# Designing a minibinder against a Sphingomonadales cell wall hydrolase

The target is a cell wall hydrolase from Sphingomonadales, possibly a single domain of it.

Target sequence: MASKPDVEMTVTGNGDIIFIPGIADTKPMKVPEEELLPEEDDRTEQPVSAASLRELVRAQNTDIALSAEERCLAGTVYFESKGESLAGQLAVAKVVLARKNSGRFPSSICGVVYQKSQFSFVRGNQMPKINTSSKSWRNAVAITQIALNDAWDSPVEGALFFHAKRVRPGWRLKHLGSVDNHIFYR

Starting binder, 66 residues: QEDDDFTEEELRSFAEIALGPGDKPISFEEFKSEYYKAKKENGGHLSYSEFVAEMRSKGYKFLENQ

Modelled complex:
């Protein structure tokens, strides 16, 4: 059961109470914050409009230093969605963010990612070494930027859980849909 | 194509917490061979969690989850 913990920190026994606040924290497009920020940074914080997710990913400046929170999210995308479409990668990123914002999980991205028994790639409070020169890493960074700016809708907005299609966890959760090789739930 | 593969360095990091069937040590070369075999069977792509699930189905263990 690679992408899901054996212990469900927030859903016990029934799962039928999974109509969770996390859905309310996602909007189709959040207001870009650059209008409210006296920005002193050279970082590319403003979202770029694009006709497709692929174009949006290409437009991201991924040659930047990542915060610890950004690295936790990008690392999760890298390990959990390697080989998935960009939409599948975004869906995974948004699960982490939905958890962070739900009040039912840790309130930081790294807290969610390092939560005990949640992600199989995590070892203590660390990740395995990442090939940061790879296209897969650059895509994960771009997807992280897009997800944090709420610049593109996930195909399964509001999902809090997912598993690989080949796995049968027996969860009693609301099915939201599949993206590539993952099934997503709320 | 190589961009979809974990590197040897990454694979070595994964192998550090892996045990073969029957809790036997596994050589890195055997571990790497299992990765590429699983990747091929999965259509040429394989996430970490998919790889771990496949290995567990063959009797391997990853200590971090124990």
């Amino acid at each position: 059961m690679a992408s899901k913990p054996d212990v469900e920190m927030t859903v016990t026994g029934n799962g039928d109470i999974i109509f969770i606040p996390g859905i309310a924290d996602t909007k189709p497009m959040k207001v870009p914050e650059e209008e409210l920020l006296p920005e002193e940074d050279d970082r590319t914080e403003q979202p770029v409009s694009a006709a497709s997710l692929r174009e949006l990913v290409r437009a991201q400046n991924t040659d930047i230093a990542l915060s610890a929170e950004e690295r936790c999210l990008a690392g999760t995308v890298y390990f959990e969605s390697k080989g998935e479409s960009l939409a599948g990668q975004l869906a995974v990123a948004k699960v982490v963010l939905a958890r962070k914002n739900s009040g039912r999980f840790p309130s930081s991205i790294c807290g969610v990612v390092y939560q005990k028994s949640q992600f199989s790639f995590v070892r203590g409070n660390q990740m395995p070494k990442i090939n940061t020169s790879s296209k897969s890493w650059r895509n994960a960074v771009a997807i992280t930027q897009i997800a944090l700016n709420d610049a593109w809708d996930s195909p399964v907005e509001g999902a809090l859980f997912f598993h690989a299609k080949r796995v049968r966890p027996g969860w009693r959760l609301k099915h939201l849909g599949s993206v590539d090789n993952h099934i997503f739930y709320r | 194509q190589e961009d979809d593969d974990f590197t040897e360095e990454e694979l070595r990091s994964f192998a550090e917490i892996a045990l073969g069937p029957g809790d036997k040590p596994i050589s890195f070369e055997e571990f790497k061979s299992e990765y590429y075999k699983a990747k091929k069977e999965n259509g040429g792509h394989l996430s970490y969690s998919e790889f771990v699930a496949e290995m567990r189905s063959k009797g391997y263990k990853f200590l971090e989850n124990q």

The site consists mostly of loops, together with the target's helical Y78, F79 and E80. It mixes nonpolar side chains, including F121 and P128, with the positive charges of K82, R123, K129 and R166.

All structures and outcomes here are model predictions, so experiments might show something different. Each candidate mutates the best binder so far, called the reference, and is compared with it.

Candidate 1. The binder with D3P is predicted to underperform the reference. In the binder's opening loop, D3 hydrogen-bonds to the backbone of target K135. Proline's side chain cannot do this, which may explain the loss, although the variant has no reliable pose.

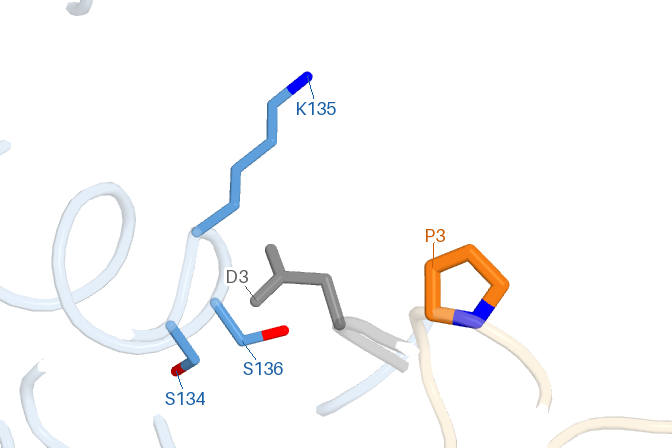
D3P near target S134, K135 and S136, with the old side chain gray, the new one orange and target residues blue. Throughout, dashed lines are the polar contacts of just the one model drawn; the text follows the consensus of the predictions, so the two can differ.

Candidate 2. Engineered into the reference, D3L and E10F loosen predicted binding. Binder E10, in helix 1, lies against target Y78, I130 and N131, hydrogen-bonding to Y78 and the N131 backbone. The new pose is uncertain, but neither nonpolar replacement can supply its predecessor's side-chain hydrogen bonds.

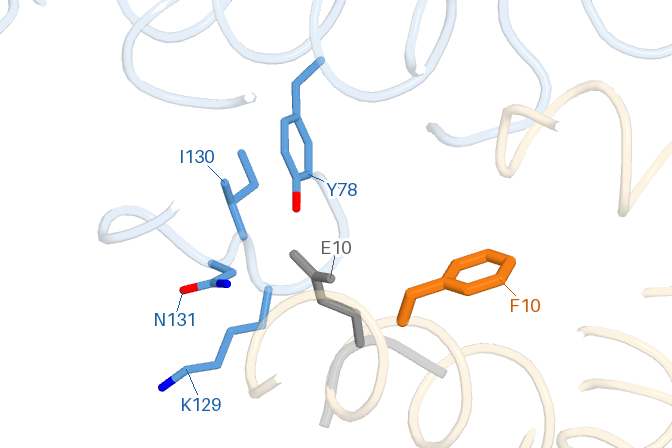
E10F, laid onto the reference pose, near target Y78, I130 and N131.

Candidate 3. The variant with E9Q, E10T and E64Q, modelled with the target, is seemingly a far weaker binder. Glutamine removes the charge behind the salt bridge from E9, in helix 1, to target K129, and threonine is probably too short to replace E10. The binder's loop residue E64 only grazes target residues 120 to 123. No dependable pose emerges, and the three effects cannot be separated.

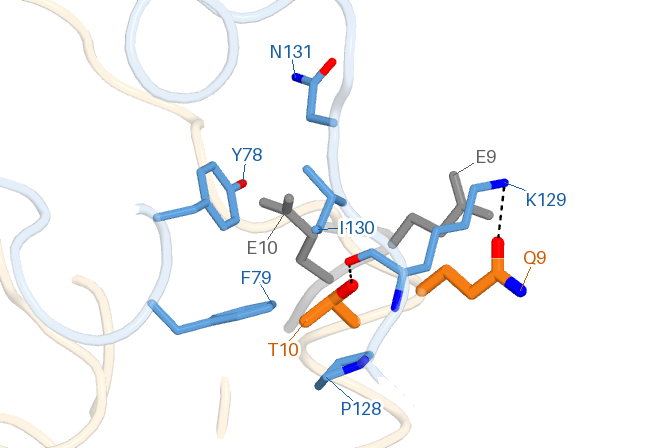
E10T and E9Q near target Y78, K129 and N131.

Candidate 4. Taken together, E9N, S47Y and N65Q appear to strongly disfavor binding in the model. Position 9 again loses its charge, and tyrosine may be too bulky where the binder's loop residue S47 meets target E80. Binder N65 has no lasting contact to lose. With the variant's placement unresolved, these explanations stay tentative.

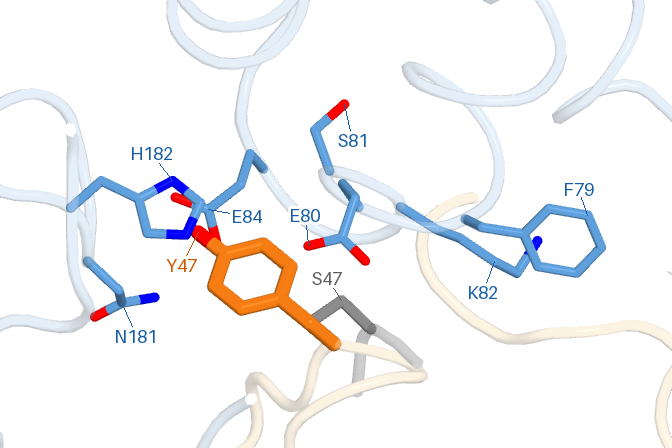
S47Y near target F79, E80 and N181.

Candidate 5. After D5L and I17H, computed binding deteriorates. The binder's loop residue D5 merely brushes target K82, while I17, in helix 1, rests on target R123. The more polar histidine may suit arginine's hydrocarbon stem less well, though the new contacts are unknown.

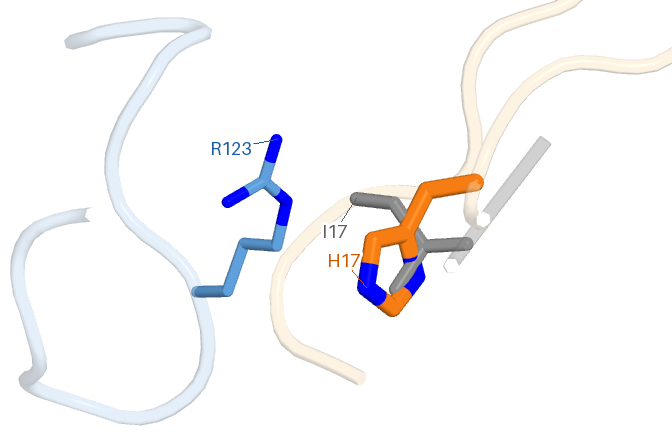
I17H beside target R123.

Candidate 6. Carrying D4Q, the binder is impaired in predicted binding. Its loop residue D4 only skims target K82 and S136, and the variant cannot be placed reliably. Lost attraction to the lysine is possible, but such slight contacts do not explain the result.

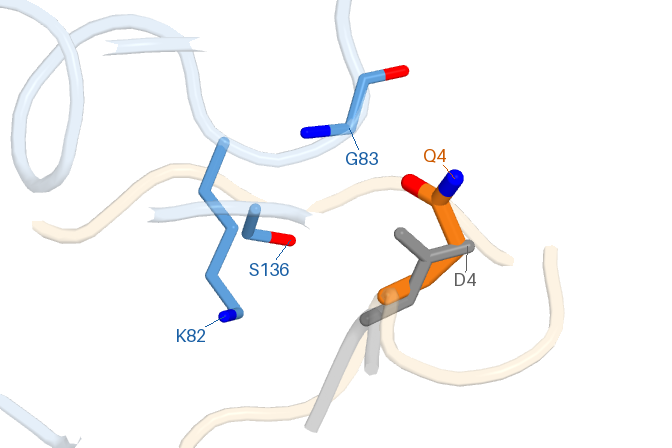
D4Q near target K82, G83 and S136.

Candidate 7. The binder with E10N and E16Y is predicted to fall far short of the reference. Asparagine may not reach E10's target partners, Y78 and N131, and tyrosine cannot keep the salt bridge from E16, also in helix 1, to target R123. The model offers no trustworthy pose to check either idea.

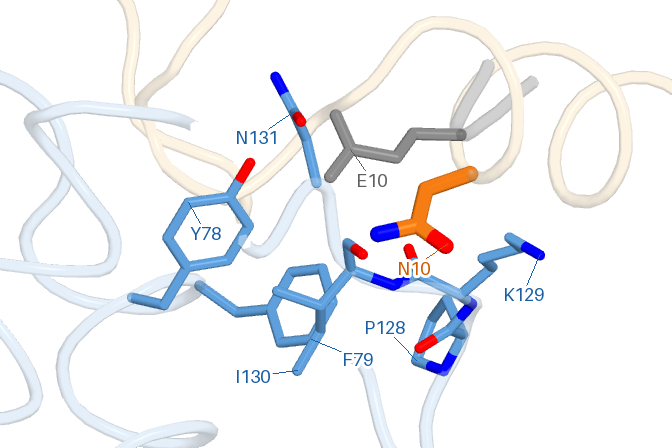
E10N, laid onto the reference pose, near target Y78, I130 and N131.

Candidate 8. Introduced alone, E10F loosens predicted binding. Although its pose is uncertain, this candidate isolates position 10 and suggests that an aromatic ring cannot make up for glutamate's hydrogen bonds to target Y78 and N131. The starting design remains the reference.

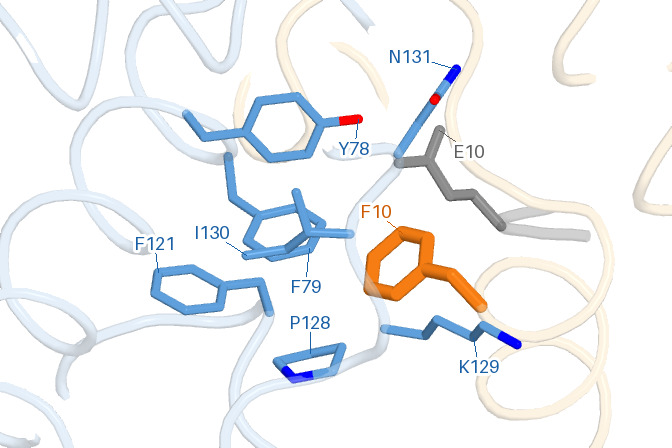
E10F near target Y78, F79, I130 and N131.

Candidate 9. The A53D variant, modelled with the target, is seemingly a stronger binder. A53, in binder helix 3, has no steady contact, whereas aspartate reaches target V167. The pose shifts, bringing binder S13, I17 and L63 against target K129, P128 and R123, respectively, and breaking the salt bridge from binder E16 to R123. The gain may owe as much to this repositioning as to the aspartate's own contact. A53D is carried forward.

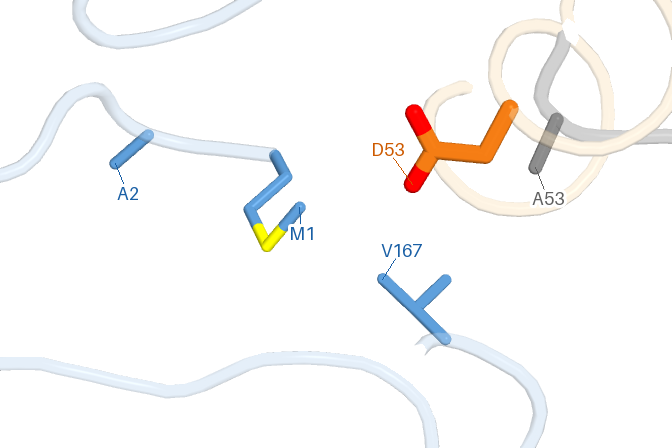
A53D with target M1, A2 and V167.

Candidate 10. Taken on its own, I17L appears to strongly disfavor binding in the model. Binder I17 now lies against target R123, M127 and P128, with a backbone hydrogen bond to R123. Leucine is similarly nonpolar but branches differently, so it may fit poorly among these particular neighbors. There is no reliable pose to confirm that.

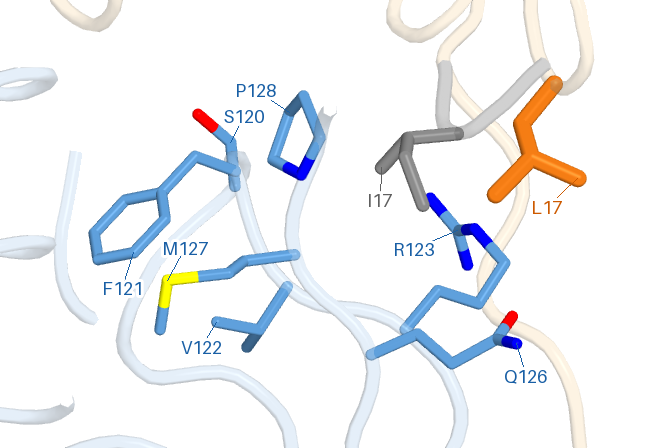
I17L, laid onto the reference pose, near target R123, M127 and P128.

Candidate 11. After F6Y, predicted binding deteriorates. The binder's loop residue F6 nestles against target Y78, F79 and K82. Tyrosine keeps Y78 and K82 but loses F79, perhaps because accommodating its hydroxyl displaces the ring.

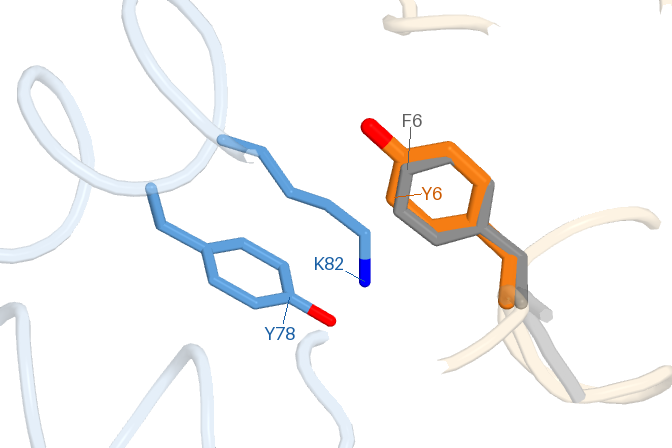
F6Y near target Y78 and K82, with the old binder laid onto the new pose.

Candidate 12. Carrying I17L and A18L, the binder is greatly impaired in computed binding. A18, in binder helix 1, makes no steady target contact, and enlarging it does not rescue the change beside target R123 and P128. The new contacts cannot be assigned with confidence.

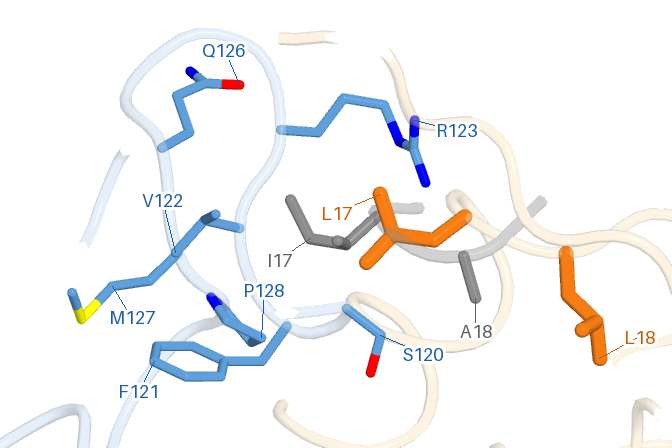
I17L and A18L, laid onto the reference pose, near target F121, R123 and P128.

Candidate 13. The binder with F14M and A18L is predicted to outbind the reference. In helix 1, F14 touches target F79 and P128, whereas methionine keeps only P128, and L18 just grazes target S120. These contacts do not readily explain the gain, and neither mutation can take sole credit. Both join A53D in the reference.

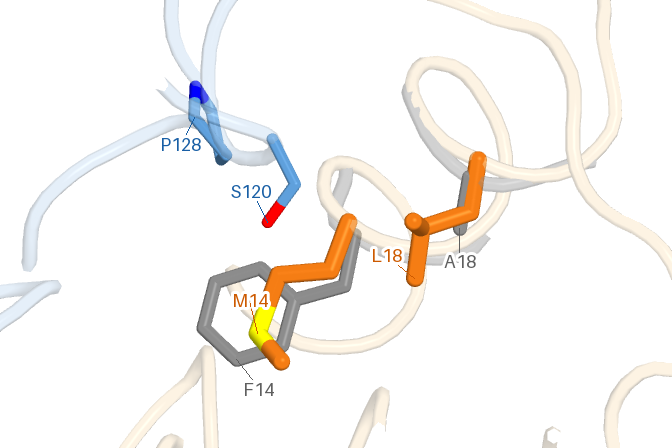
F14M and A18L near target S120 and P128, with the old binder laid onto the new pose.

Candidate 14. Engineered into the reference, E9W, I17M and G20E sharply loosen predicted binding. As the pose shifts, W9 covers target K129, I130 and N131 but forfeits the salt bridge. M17 adds target V122, Q126 and M127 to isoleucine's contacts, while loop position 20 loses its faint touch on target R123. Broader packing may not repay the lost charge pair, though no mutation is isolated.

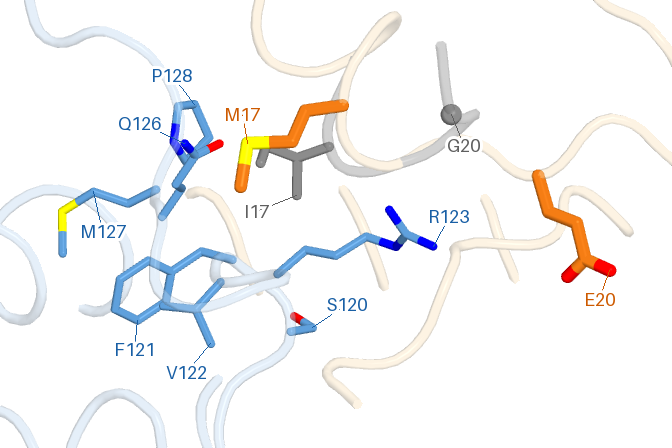
I17M and G20E near target V122, R123, Q126 and P128.

Candidate 15. The variant with I17L, Y48A and V52I, modelled with the target, is seemingly a stronger binder. L17 keeps isoleucine's contacts and adds target Q126 and M127. In binder helix 3, A48 gives up tyrosine's contacts with target S120 and F121 but retains the backbone hydrogen bond to F79, while I52 sits against S120 more fully than valine does.

The pose shifts, binder L18 reaches target F121 and V122, and binder D3 regains its bond to target K135. Binder D4 loses a salt bridge to target K82, but binder E50 escapes the like charge of target E84. All three mutations are kept. Compared with candidates 10 and 12, this suggests that leucine's fit at position 17 depends on its surroundings.

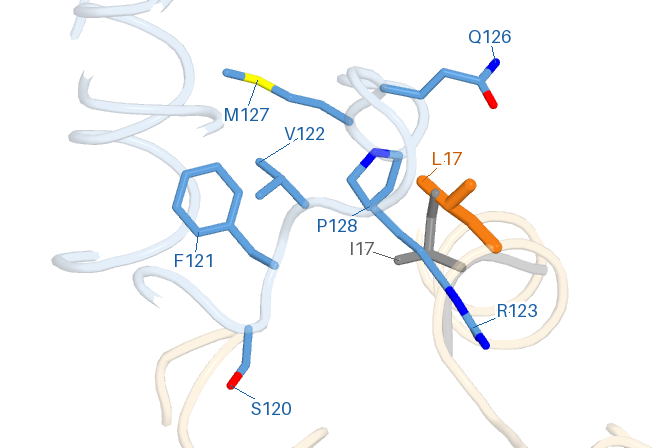
I17L near target R123, Q126, M127 and P128.

Candidate 16. Taken on its own, the reversal A48Y appears to strongly disfavor binding in the model. Tyrosine recovers its contacts with target S120 and F121, but binder D3 and L17 lose their hydrogen bonds to target K135 and R123, and binder L18 leaves target V122. The small alanine probably lets the rest of this interface settle, so it stays.

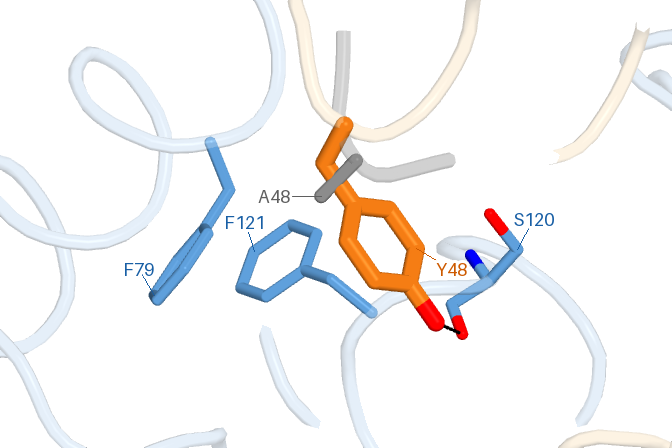
A48Y near target F79, S120 and F121.

The best design is candidate 15, which carries F14M, I17L, A18L, Y48A, V52I and A53D. Its interface is confidently modelled, and its predicted binding is far better than the starting design's.

Final sequence: QEDDDFTEEELRSMAELLLGPGDKPISFEEFKSEYYKAKKENGGHLSASEFIDEMRSKGYKFLENQ

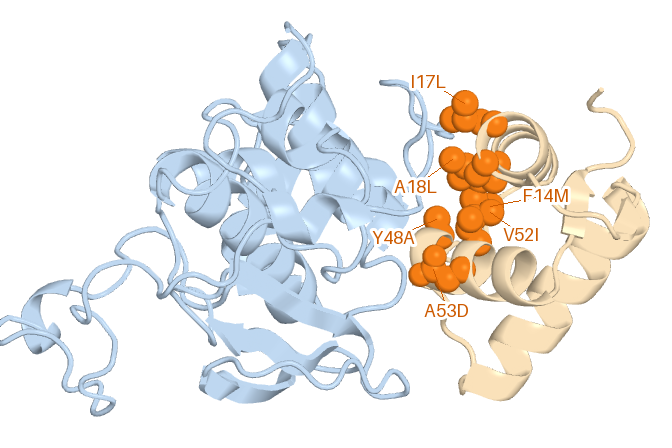
The final complex, with the target pale blue, the binder pale orange and side chains that differ from the start as orange spheres.

The predictions favor a binder with glutamate at 10 to hydrogen-bond to target Y78 and N131, phenylalanine at 6 against Y78, F79 and K82, and aspartates at 3 and 4. Glutamate at 9, paired with target K129, also seems useful, though it is never changed alone. Nonpolar M14, L17 and L18 together cover the target loop from F121 to P128.

In binder helix 3, the favored combination is a small A48 against target F79, with I52 resting on target S120 and D53 now hydrogen-bonding to it. The unchanged S49 and E54 pair with target E80 and R166. The predictions argue against shorter or aromatic side chains at 10, tyrosine at 6, leucine at 17 without the accompanying mutations, and restoring tyrosine at 48, where local contacts appear to come at the expense of the overall fit.